# An antibody Fv against regulatory protein zeste, change by change

The starting design is an antibody Fv whose loops sit across a helix and a neighboring loop of regulatory protein zeste from Rhipicephalinae. All structures and binding outcomes here are computed predictions, and experiments might show otherwise.

Target sequence: MEKKKINFSEEERAVLLDLLSRHRSVVENKRTDAASASRKRDSWKKIEDEFNSRHNVTPRKWTQLKKCWENMKDKWRRRNAEDMRERFATGGGTPPSSEMTDELQRVGDIASHMAVRLPNP

Starting design: VH: EVQLVESGGGLVQPGGSLRLSCAASGFTSSFEDMHWVRQAPGKGLEWVARIYPPNGNTRYADSVKGRFTISADTSKNTAYLQMNSLRAEDTAVYYCARISLRPLSSDSDLFYWGQGTLVTVSS VL: DIQMTQSPSSLSASVGDRVTITCRASQDLSFLGNNALAWYQQKPGKAPKLLIYWANKLQSGVPSRFSGSGSGTDFTLTISSLQPEDFATYYCQQYLVVPTTFGQGTKVEIK

The two are predicted to dock like this:
């Protein structure tokens, strides 16, 4: 018998985005060295604990939270690609700016955070 | 009309049991995060227990762990508090409450309280 | 758990006075640019009545003489001109995390 997936609610996504904004300098760092990987894992474990302490959430593992975040980033990247195609179709004119939701704007603010080079341990 | 109605309070001897009910009606959203909060005579508000019916997750105050059990019947929009091994310090008005952290919710969806039901534990 | 410390525990005031009540949380209550802090009024024999939510938003039907301010860990309820019906006990509440927790209460009495 196949177990039904529980999708993230709007409230759950809001909680996750709030927590990600607090940890973005680590979780969105592009470095792949061992020290950076360890710090990212520790931050995700903190996000897991804080997420599960909130109201109106289904308890989740950090791997599920990370997948949710990756899916939201993919949705935001696709919207940016649409905006870029519209600019090229109009000969470089200003794209429509009105269609991005508050949620997607927050995703963009977190994901576009400049990568900060972490000190080598 | 949005309502939370508590029932099941009364006088009980120490060591006895009671079951409180909280019937919810008039809500447009699904039956969600439900709490019991109590107030002893002349005292402040003390959180007792929480259930999140969509997944059955429960939490309890340390003062009631092992003695009280919160449950819900989503088909009846009703939450319950089973109180066992009652003590004199459990004497209070028991309120049920609904709390939500929905950023897009209207003002009226965030907080609802019932009128309370009195539990007196006395020999 | 997040502890809520409310001050003062009681006060005496006259009709027309400006009253302030403070509430301190043991942890930051911020959530998406708002603060998960509510204020309640309670009269004897009645359930708590919501006055303020998200720290500074006035609940529908509550008189505009009530206002909330503060952020992070420090919050204030203000009654700009106390009326006879405002003599009651006031509670702050954090609802960021489970368990939701309350201040000890502030009793506002007639001087």
């Amino acid at each position: 018998m196949e177990k039904k997936k529980i999708n993230f609610s709007e409230e759950e996504r809001a909680v996750l985005l709030d927590l990600l904004s607090r940890h973005r300098s680590v979780v969105e760092n592009k470095r792949t060295d061992a020290a950076s990987a360890s710090r990212k894992r520790d931050s995700w474990k903190k996000i897991e604990d804080e997420f599960n302490s909130r109201h109106n959430v289904t308890p989740r593992k950090w791997t599920q939270l990370k997948k949710c975040w990756e899916n939201m980033k993919d949705k935001w990247r696709r919207r940016n690609a649409e905006d870029m195609r519209e600019r090229f179709a109009t000969g470089g004119g200003t794209p429509p700016s009105s269609e991005m939701t508050d949620e997607l704007q927050r995703v963009g603010d977190i994901a576009s955070h400049m990568a900060v080079r972490l000190p080598n341990p | 009309e949005v309502q939370l109605v508590e029932s099941g309070g009364g006088l009980v001897q120490p060591g006895g049991s009671l079951r409180l009910s909280c019937a919810a009606s008039g809500f447009t959203s699904s039956f969600e995060d439900m709490h019991w909060v109590r107030q002893a005579p002349g005292k402040g508000l003390e959180w007792v227990a929480r259930i999140y019916p969509p997944n059955g997750n429960t939490r309890y105050a340390d003062s009631v762990k092992g003695r009280f059990t919160i449950s819900a019947d989503t088909s009846k929009n009703t939450a319950y508090l089973q109180m066992n091994s009652l003590r004199a310090e459990d004497t209070a008005v028991y309120y049920c409450a609904r709390i939500s952290l929905r950023p897009l919710s209207s003002d009226s969806d965030l907080f609802y309280w019932g009128q309370g039901t009195l539990v007196t534990v006395s020999s | 758990d997040i502890q809520m410390t409310q001050s003062p525990s009681s006060l005496s005031a006259s009709v027309g006075d400006r009253v302030t009540i403070t509430c301190r949380a043991s942890q930051d209550l911020s959530f998406l640019g708002n603060n998960a802090l509510a204020w309640y009024q309670q009269k004897p024999g009645k359930a708590p009545k919501l006055l303020i939510y998200w720290a500074n938003k006035l609940q529908s039907g509550v008189p505009s003489r009530f206002s909330g301010s503060g952020s992070g860990t420090d919050f204030t309820l203000t009654i700009s001109s106390l009326q006879p019906e405002d003599f009651a006990t006031y509670y702050c509440q954090q609802y960021l995390v489970v368990p939701t927790t309350f201040g000890q209460g502030t009793k506002v009495e007639i001087k």

Numbering is sequential along each chain. Binder residues are marked heavy or light, and all others are the target's.

Light Phe31 and light Leu32 lie against the target helix around Ala14 and Asp18. Heavy Asp33, heavy Ile99 and light Val98 gather around His55 in the target loop. This design is the current lead until a variant outperforms it.

## Light Leu32Lys

Light Leu32 rests against Ala14, Asp18 and Arg106, and its backbone hydrogen-bonds to Asp18. If lysine is introduced here, binding is predicted to weaken greatly, so the change is dropped. No reliable pose emerges. A positive charge probably fits poorly between nonpolar Ala14 and positive Arg106.

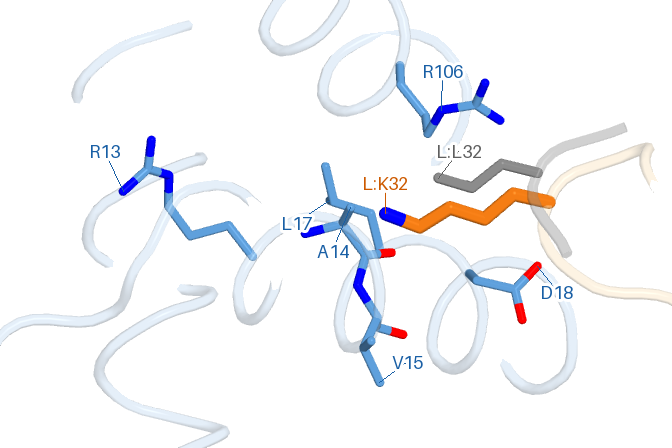
Light Leu32Lys is overlaid on the earlier pose near Ala14, Asp18 and Arg106, with the old side chain gray, the new one orange and target residues blue. The close-ups each come from a single predicted structure, whose polar contacts are dashed; the text goes by what most predictions agree on, which may be fewer bonds.

## Light Phe31Arg and light Val97Ile

Light Phe31 covers Ala14, Val15 and Asp18, while light Val97 touches Ser53. Following these changes, the target is expected to be bound far worse than by the current lead, and neither is kept. The pose is uncertain. Lost nonpolar packing is plausible, but either change could be responsible.

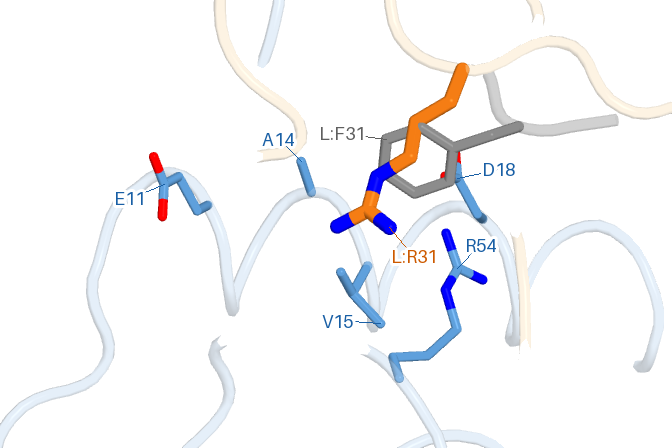
Light Phe31Arg is shown with Ala14, Val15 and Asp18.

## Heavy Asp33Trp

Heavy Asp33, in CDR-H1, hydrogen-bonds to His55 and touches Asn56. As a result of the change, predicted affinity increases greatly, and this variant becomes the current lead.

The tryptophan lies against Asn56 and Val57 and hydrogen-bonds to Glu11. Its broad ring likely suits the loop while removing a negative charge near Glu11. Heavy Tyr52 loses its contacts, but heavy His35 gains a hydrogen bond to Asn56, and heavy Arg50 and heavy Arg59 bond to the target backbone.

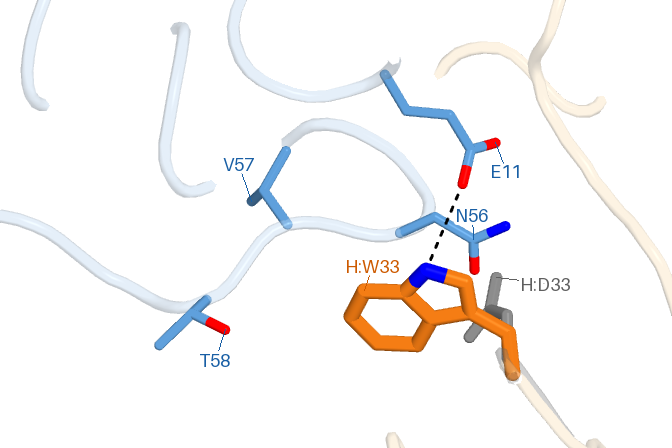
Heavy Asp33Trp is shown in the new pose with Glu11, Asn56 and Val57.

## Light Phe31Glu

Glutamate replaces the CDR-L1 ring that covers Ala14, Val15 and Asp18. This makes the modelled antibody bind far worse, and the current lead stands. No dependable pose is found. The carboxylate probably sacrifices nonpolar contact and repels Asp18.

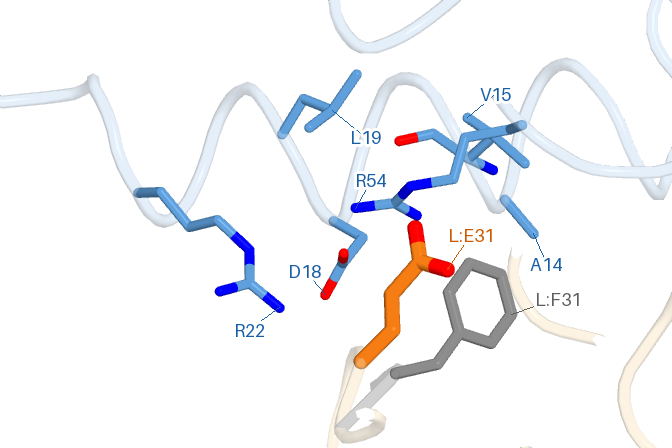
Light Phe31Glu is overlaid on the earlier pose near Val15 and Asp18.

## Heavy Leu101Phe and heavy Leu104Phe

In CDR-H3, heavy Leu101 hydrogen-bonds to Glu11 through its backbone, and heavy Leu104 only grazes Arg106. The verdict is improved predicted binding, and both changes join the current lead.

Heavy Phe101 lies against Glu11 and His55. Heavy Phe104 nestles among Glu10, Ala14, Leu17, Glu103 and Arg106, with a backbone hydrogen bond to Glu10. The larger rings likely fill space the leucines leave open, though this variant cannot divide the credit.

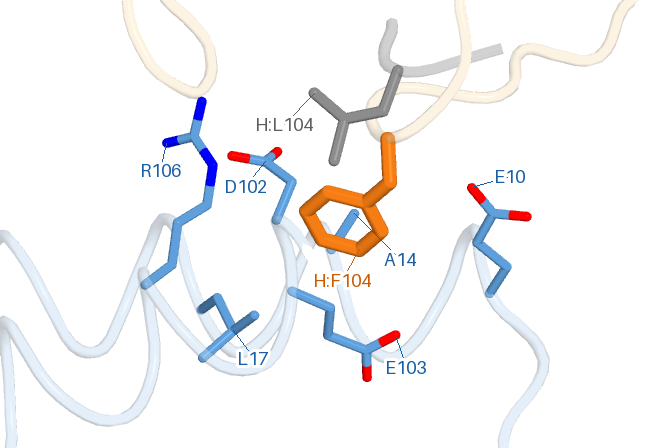
Heavy Leu104Phe is shown with Glu10, Ala14, Leu17, Glu103 and Arg106.

## Heavy Phe104Ile

Heavy Phe104 bridges the helices carrying Ala14 and Arg106. Relative to the current lead, isoleucine is predicted to disfavor complex formation, so the ring stays. Isoleucine merely brushes Arg106, and light Leu32 loses contact with Leu17. Since leucine also falls short here, size and shape seem to matter beyond hydrophobicity.

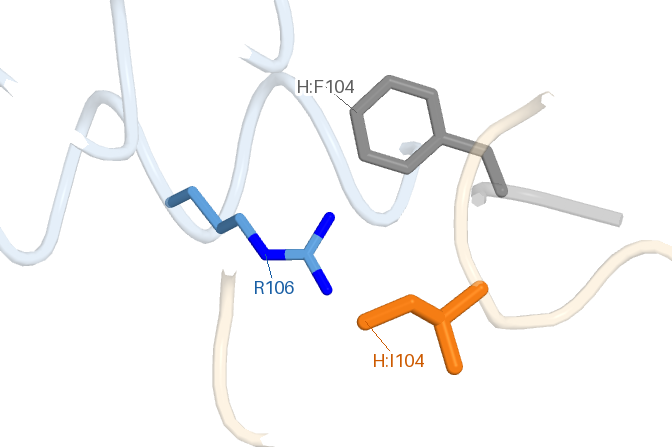
Heavy Phe104Ile is shown in the new pose with Arg106.

## Heavy Asn55Ser and light Phe31Gln

Heavy Asn55, in CDR-H2, touches Ile6 and hydrogen-bonds to Thr58, while light Phe31 covers Ala14, Val15 and Asp18. If both changes are introduced, binding is expected to weaken, so neither is retained.

The serine keeps Ile6 but loses Thr58. The glutamine gives up Ala14 and hydrogen-bonds to Arg54, while heavy Ile99 loses its hold on His55. Any of these losses could contribute.

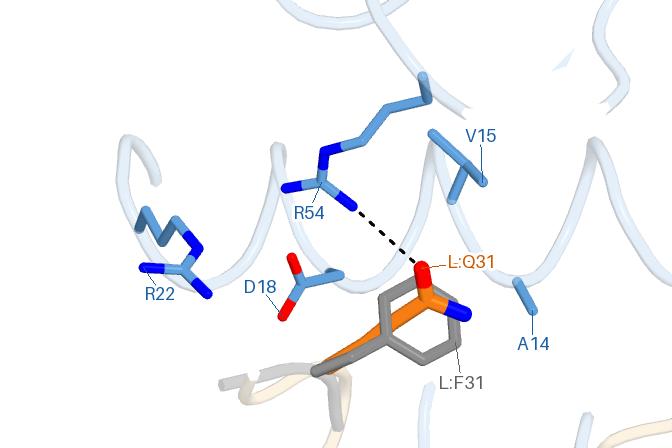
Light Phe31Gln is shown with Val15, Asp18 and Arg54.

## Heavy Phe101Asp

Heavy Phe101 lies against Glu11 and His55. Following the change, the target is predicted to be bound far worse than by the current lead, which stands. The aspartate finds no stable partner, the pose shifts, and CDR-H3 loses backbone hydrogen bonds to His55 and Glu10. Lost packing and repulsion from Glu11 are likely causes.

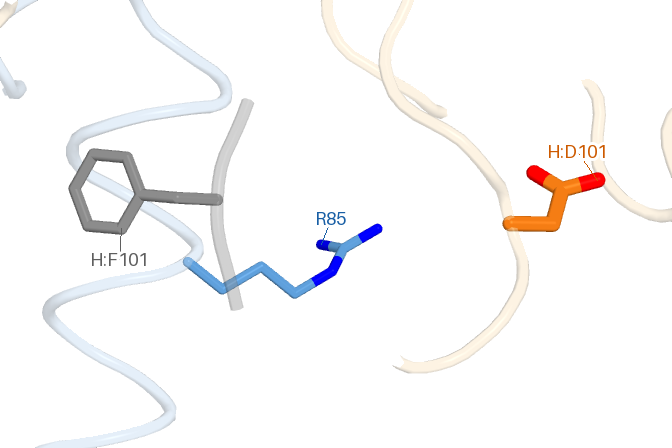
Heavy Phe101Asp is shown in the new pose with Arg85.

## Heavy Arg102Asn and light Phe31Tyr

Heavy Arg102 touches Glu10, and light Phe31 covers Ala14, Val15 and Asp18. As a result of these changes, computed affinity decreases sharply, and both are discarded.

The antibody now sits elsewhere, with the asparagine against Arg85 and Ala89 and the tyrosine hydrogen-bonding to Asp83 and Arg87. These contacts do not reveal which change unsettles the original pose.

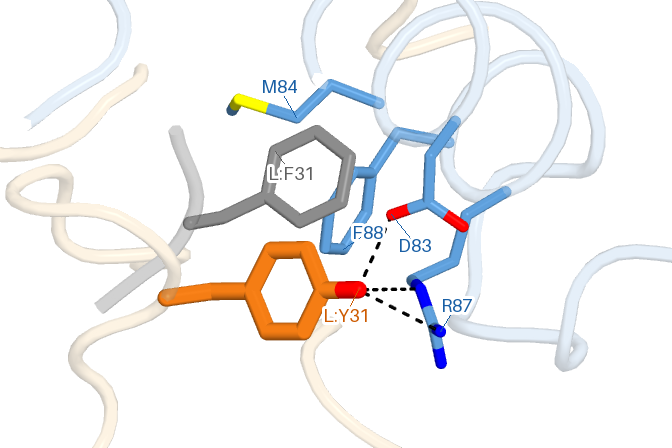
Light Phe31Tyr is shown in the new pose with Asp83, Met84, Arg87 and Phe88.

## Light Phe31Asp

A short acidic side chain replaces the ring over Ala14, Val15 and Asp18. The antibody is predicted to bind far worse, so the current lead remains. Its placement is uncertain, but aspartate, like glutamate, probably covers this patch poorly and repels Asp18.

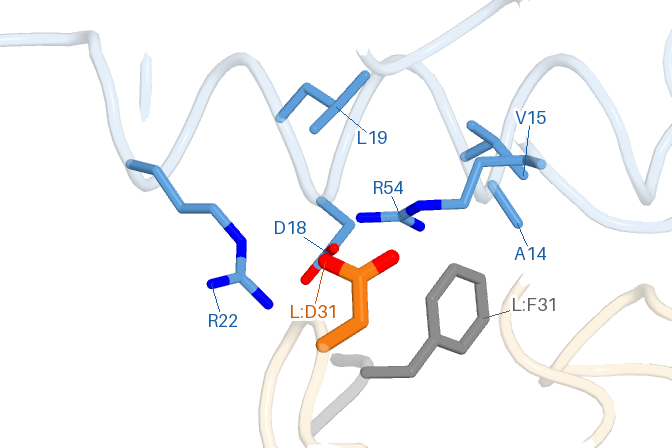
Light Phe31Asp is overlaid on the earlier pose near Ala14, Val15 and Asp18.

## Heavy Ile99Val

Heavy Ile99 presses against His55, and its backbone hydrogen-bonds to His55 and Asn56. The verdict on valine is greatly reduced predicted binding, so isoleucine stays. Only the Asn56 bond survives at this position, although heavy Phe104 gains contact with Asp102. A side chain one carbon smaller apparently cannot hold His55.

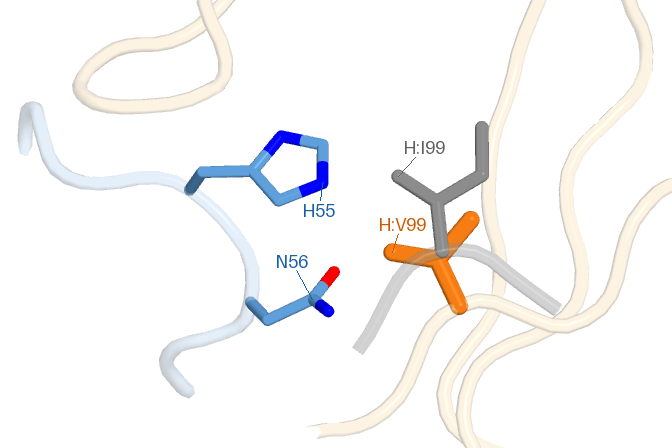
Heavy Ile99Val is shown with His55 and Asn56.

## Light Tyr95Glu

Light Tyr95, in CDR-L3, also rests against His55. Relative to the current lead, glutamate seems to disfavor the modelled complex and is not kept. It scarcely reaches His55, and heavy Ile99 loses its packing there too. The tyrosine ring probably helps enclose the histidine.

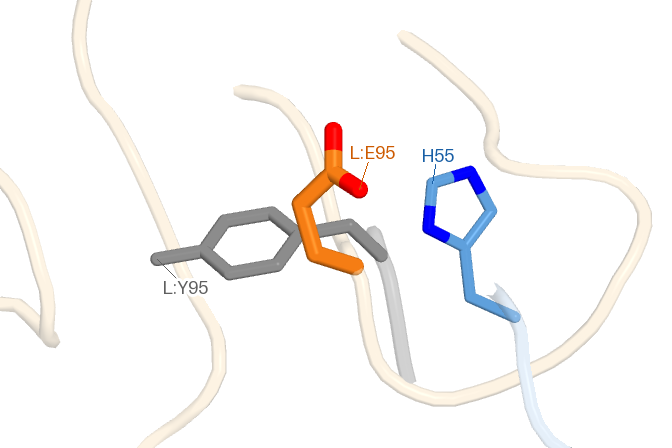
Light Tyr95Glu is shown with His55.

## Heavy Phe101Tyr and light Phe31Asp

Heavy Phe101 contacts Glu11 and His55, and light Phe31 contacts Ala14, Val15 and Asp18. If both are replaced, predicted binding weakens greatly, leaving the current lead in place. No convincing pose appears. Light Phe31Asp does this on its own, so the tyrosine's effect remains unknown.

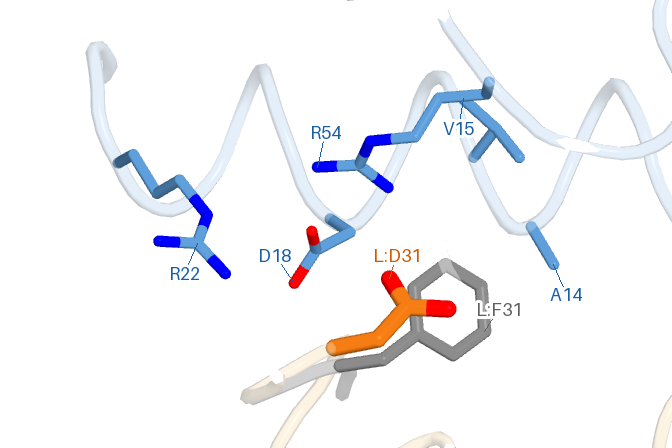
Light Phe31Asp is overlaid on the earlier pose near Val15, Asp18 and Arg22.

## Light Phe31Lys and light Tyr95Ser

Light Phe31 meets the helix at Ala14, Val15 and Asp18, and light Tyr95 meets His55. Following these changes, the target is expected to be bound far worse, and neither is adopted. The pose is unresolved. Losing either ring could matter, and any attraction between lysine and Asp18 appears insufficient to compensate.

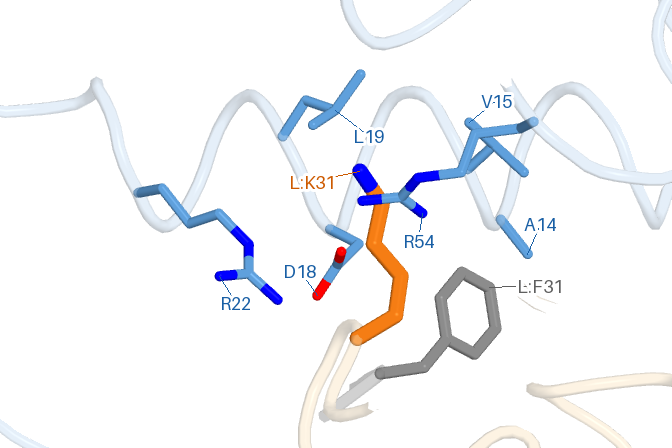
Light Phe31Lys is overlaid on the earlier pose near Ala14, Val15 and Asp18.

## Heavy Asn55Glu and heavy Ile99Gln

Heavy Asn55 contacts Ile6 and Thr58, while heavy Ile99 holds His55 and Asn56. As a result of these changes, predicted affinity decreases steeply, and the current lead stands.

The glutamate hydrogen-bonds to Thr58 and forms a salt bridge with Arg60. The glutamine hydrogen-bonds to His55 but no longer packs against it, and heavy Glu32 comes close to like-charged Glu11. These costs may outweigh the new polar contacts, though neither change is isolated.

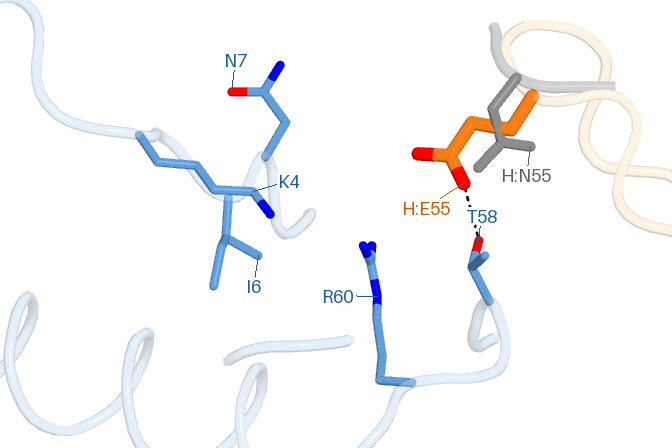
Heavy Asn55Glu is shown with Ile6, Thr58 and Arg60.

## What this target wants

The best design carries heavy Asp33Trp, heavy Leu101Phe and heavy Leu104Phe. It is predicted to bind far better than the start, with a confidently modelled interface.

Final design: VH: EVQLVESGGGLVQPGGSLRLSCAASGFTSSFEWMHWVRQAPGKGLEWVARIYPPNGNTRYADSVKGRFTISADTSKNTAYLQMNSLRAEDTAVYYCARISFRPFSSDSDLFYWGQGTLVTVSS VL: DIQMTQSPSSLSASVGDRVTITCRASQDLSFLGNNALAWYQQKPGKAPKLLIYWANKLQSGVPSRFSGSGSGTDFTLTISSLQPEDFATYYCQQYLVVPTTFGQGTKVEIK

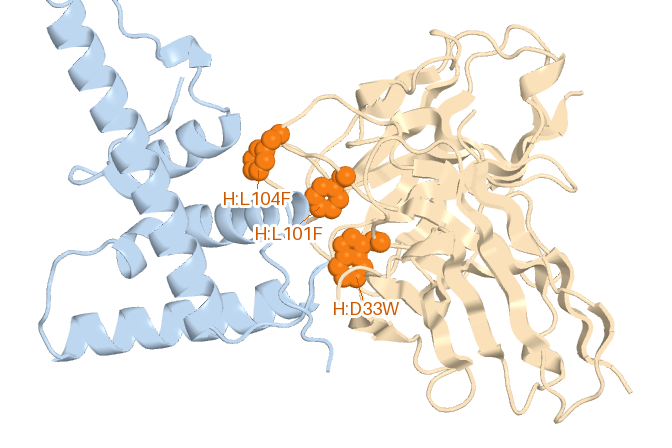
The final complex shows the target in pale blue and the binder in pale orange, with changed side chains as orange spheres.

At the target loop, the predictions favor tryptophan at heavy 33 against Asn56 and Val57, and a snug enclosure of His55 by heavy Ile99, heavy Phe101 and light Tyr95. On the helices, they favor phenylalanine at heavy 104 and light 31, and leucine at light 32, all around Ala14.

They disfavor smaller side chains at heavy 99 and heavy 104, acidic ones at heavy 101, light 31 and light 95, and lysine at light 32. Every variant replacing light Phe31 has weaker predicted binding, although only the acidic changes are tested alone. Despite this site's many charges, the predictions favor bulky, closely fitting, largely nonpolar side chains, supported by backbone hydrogen bonds.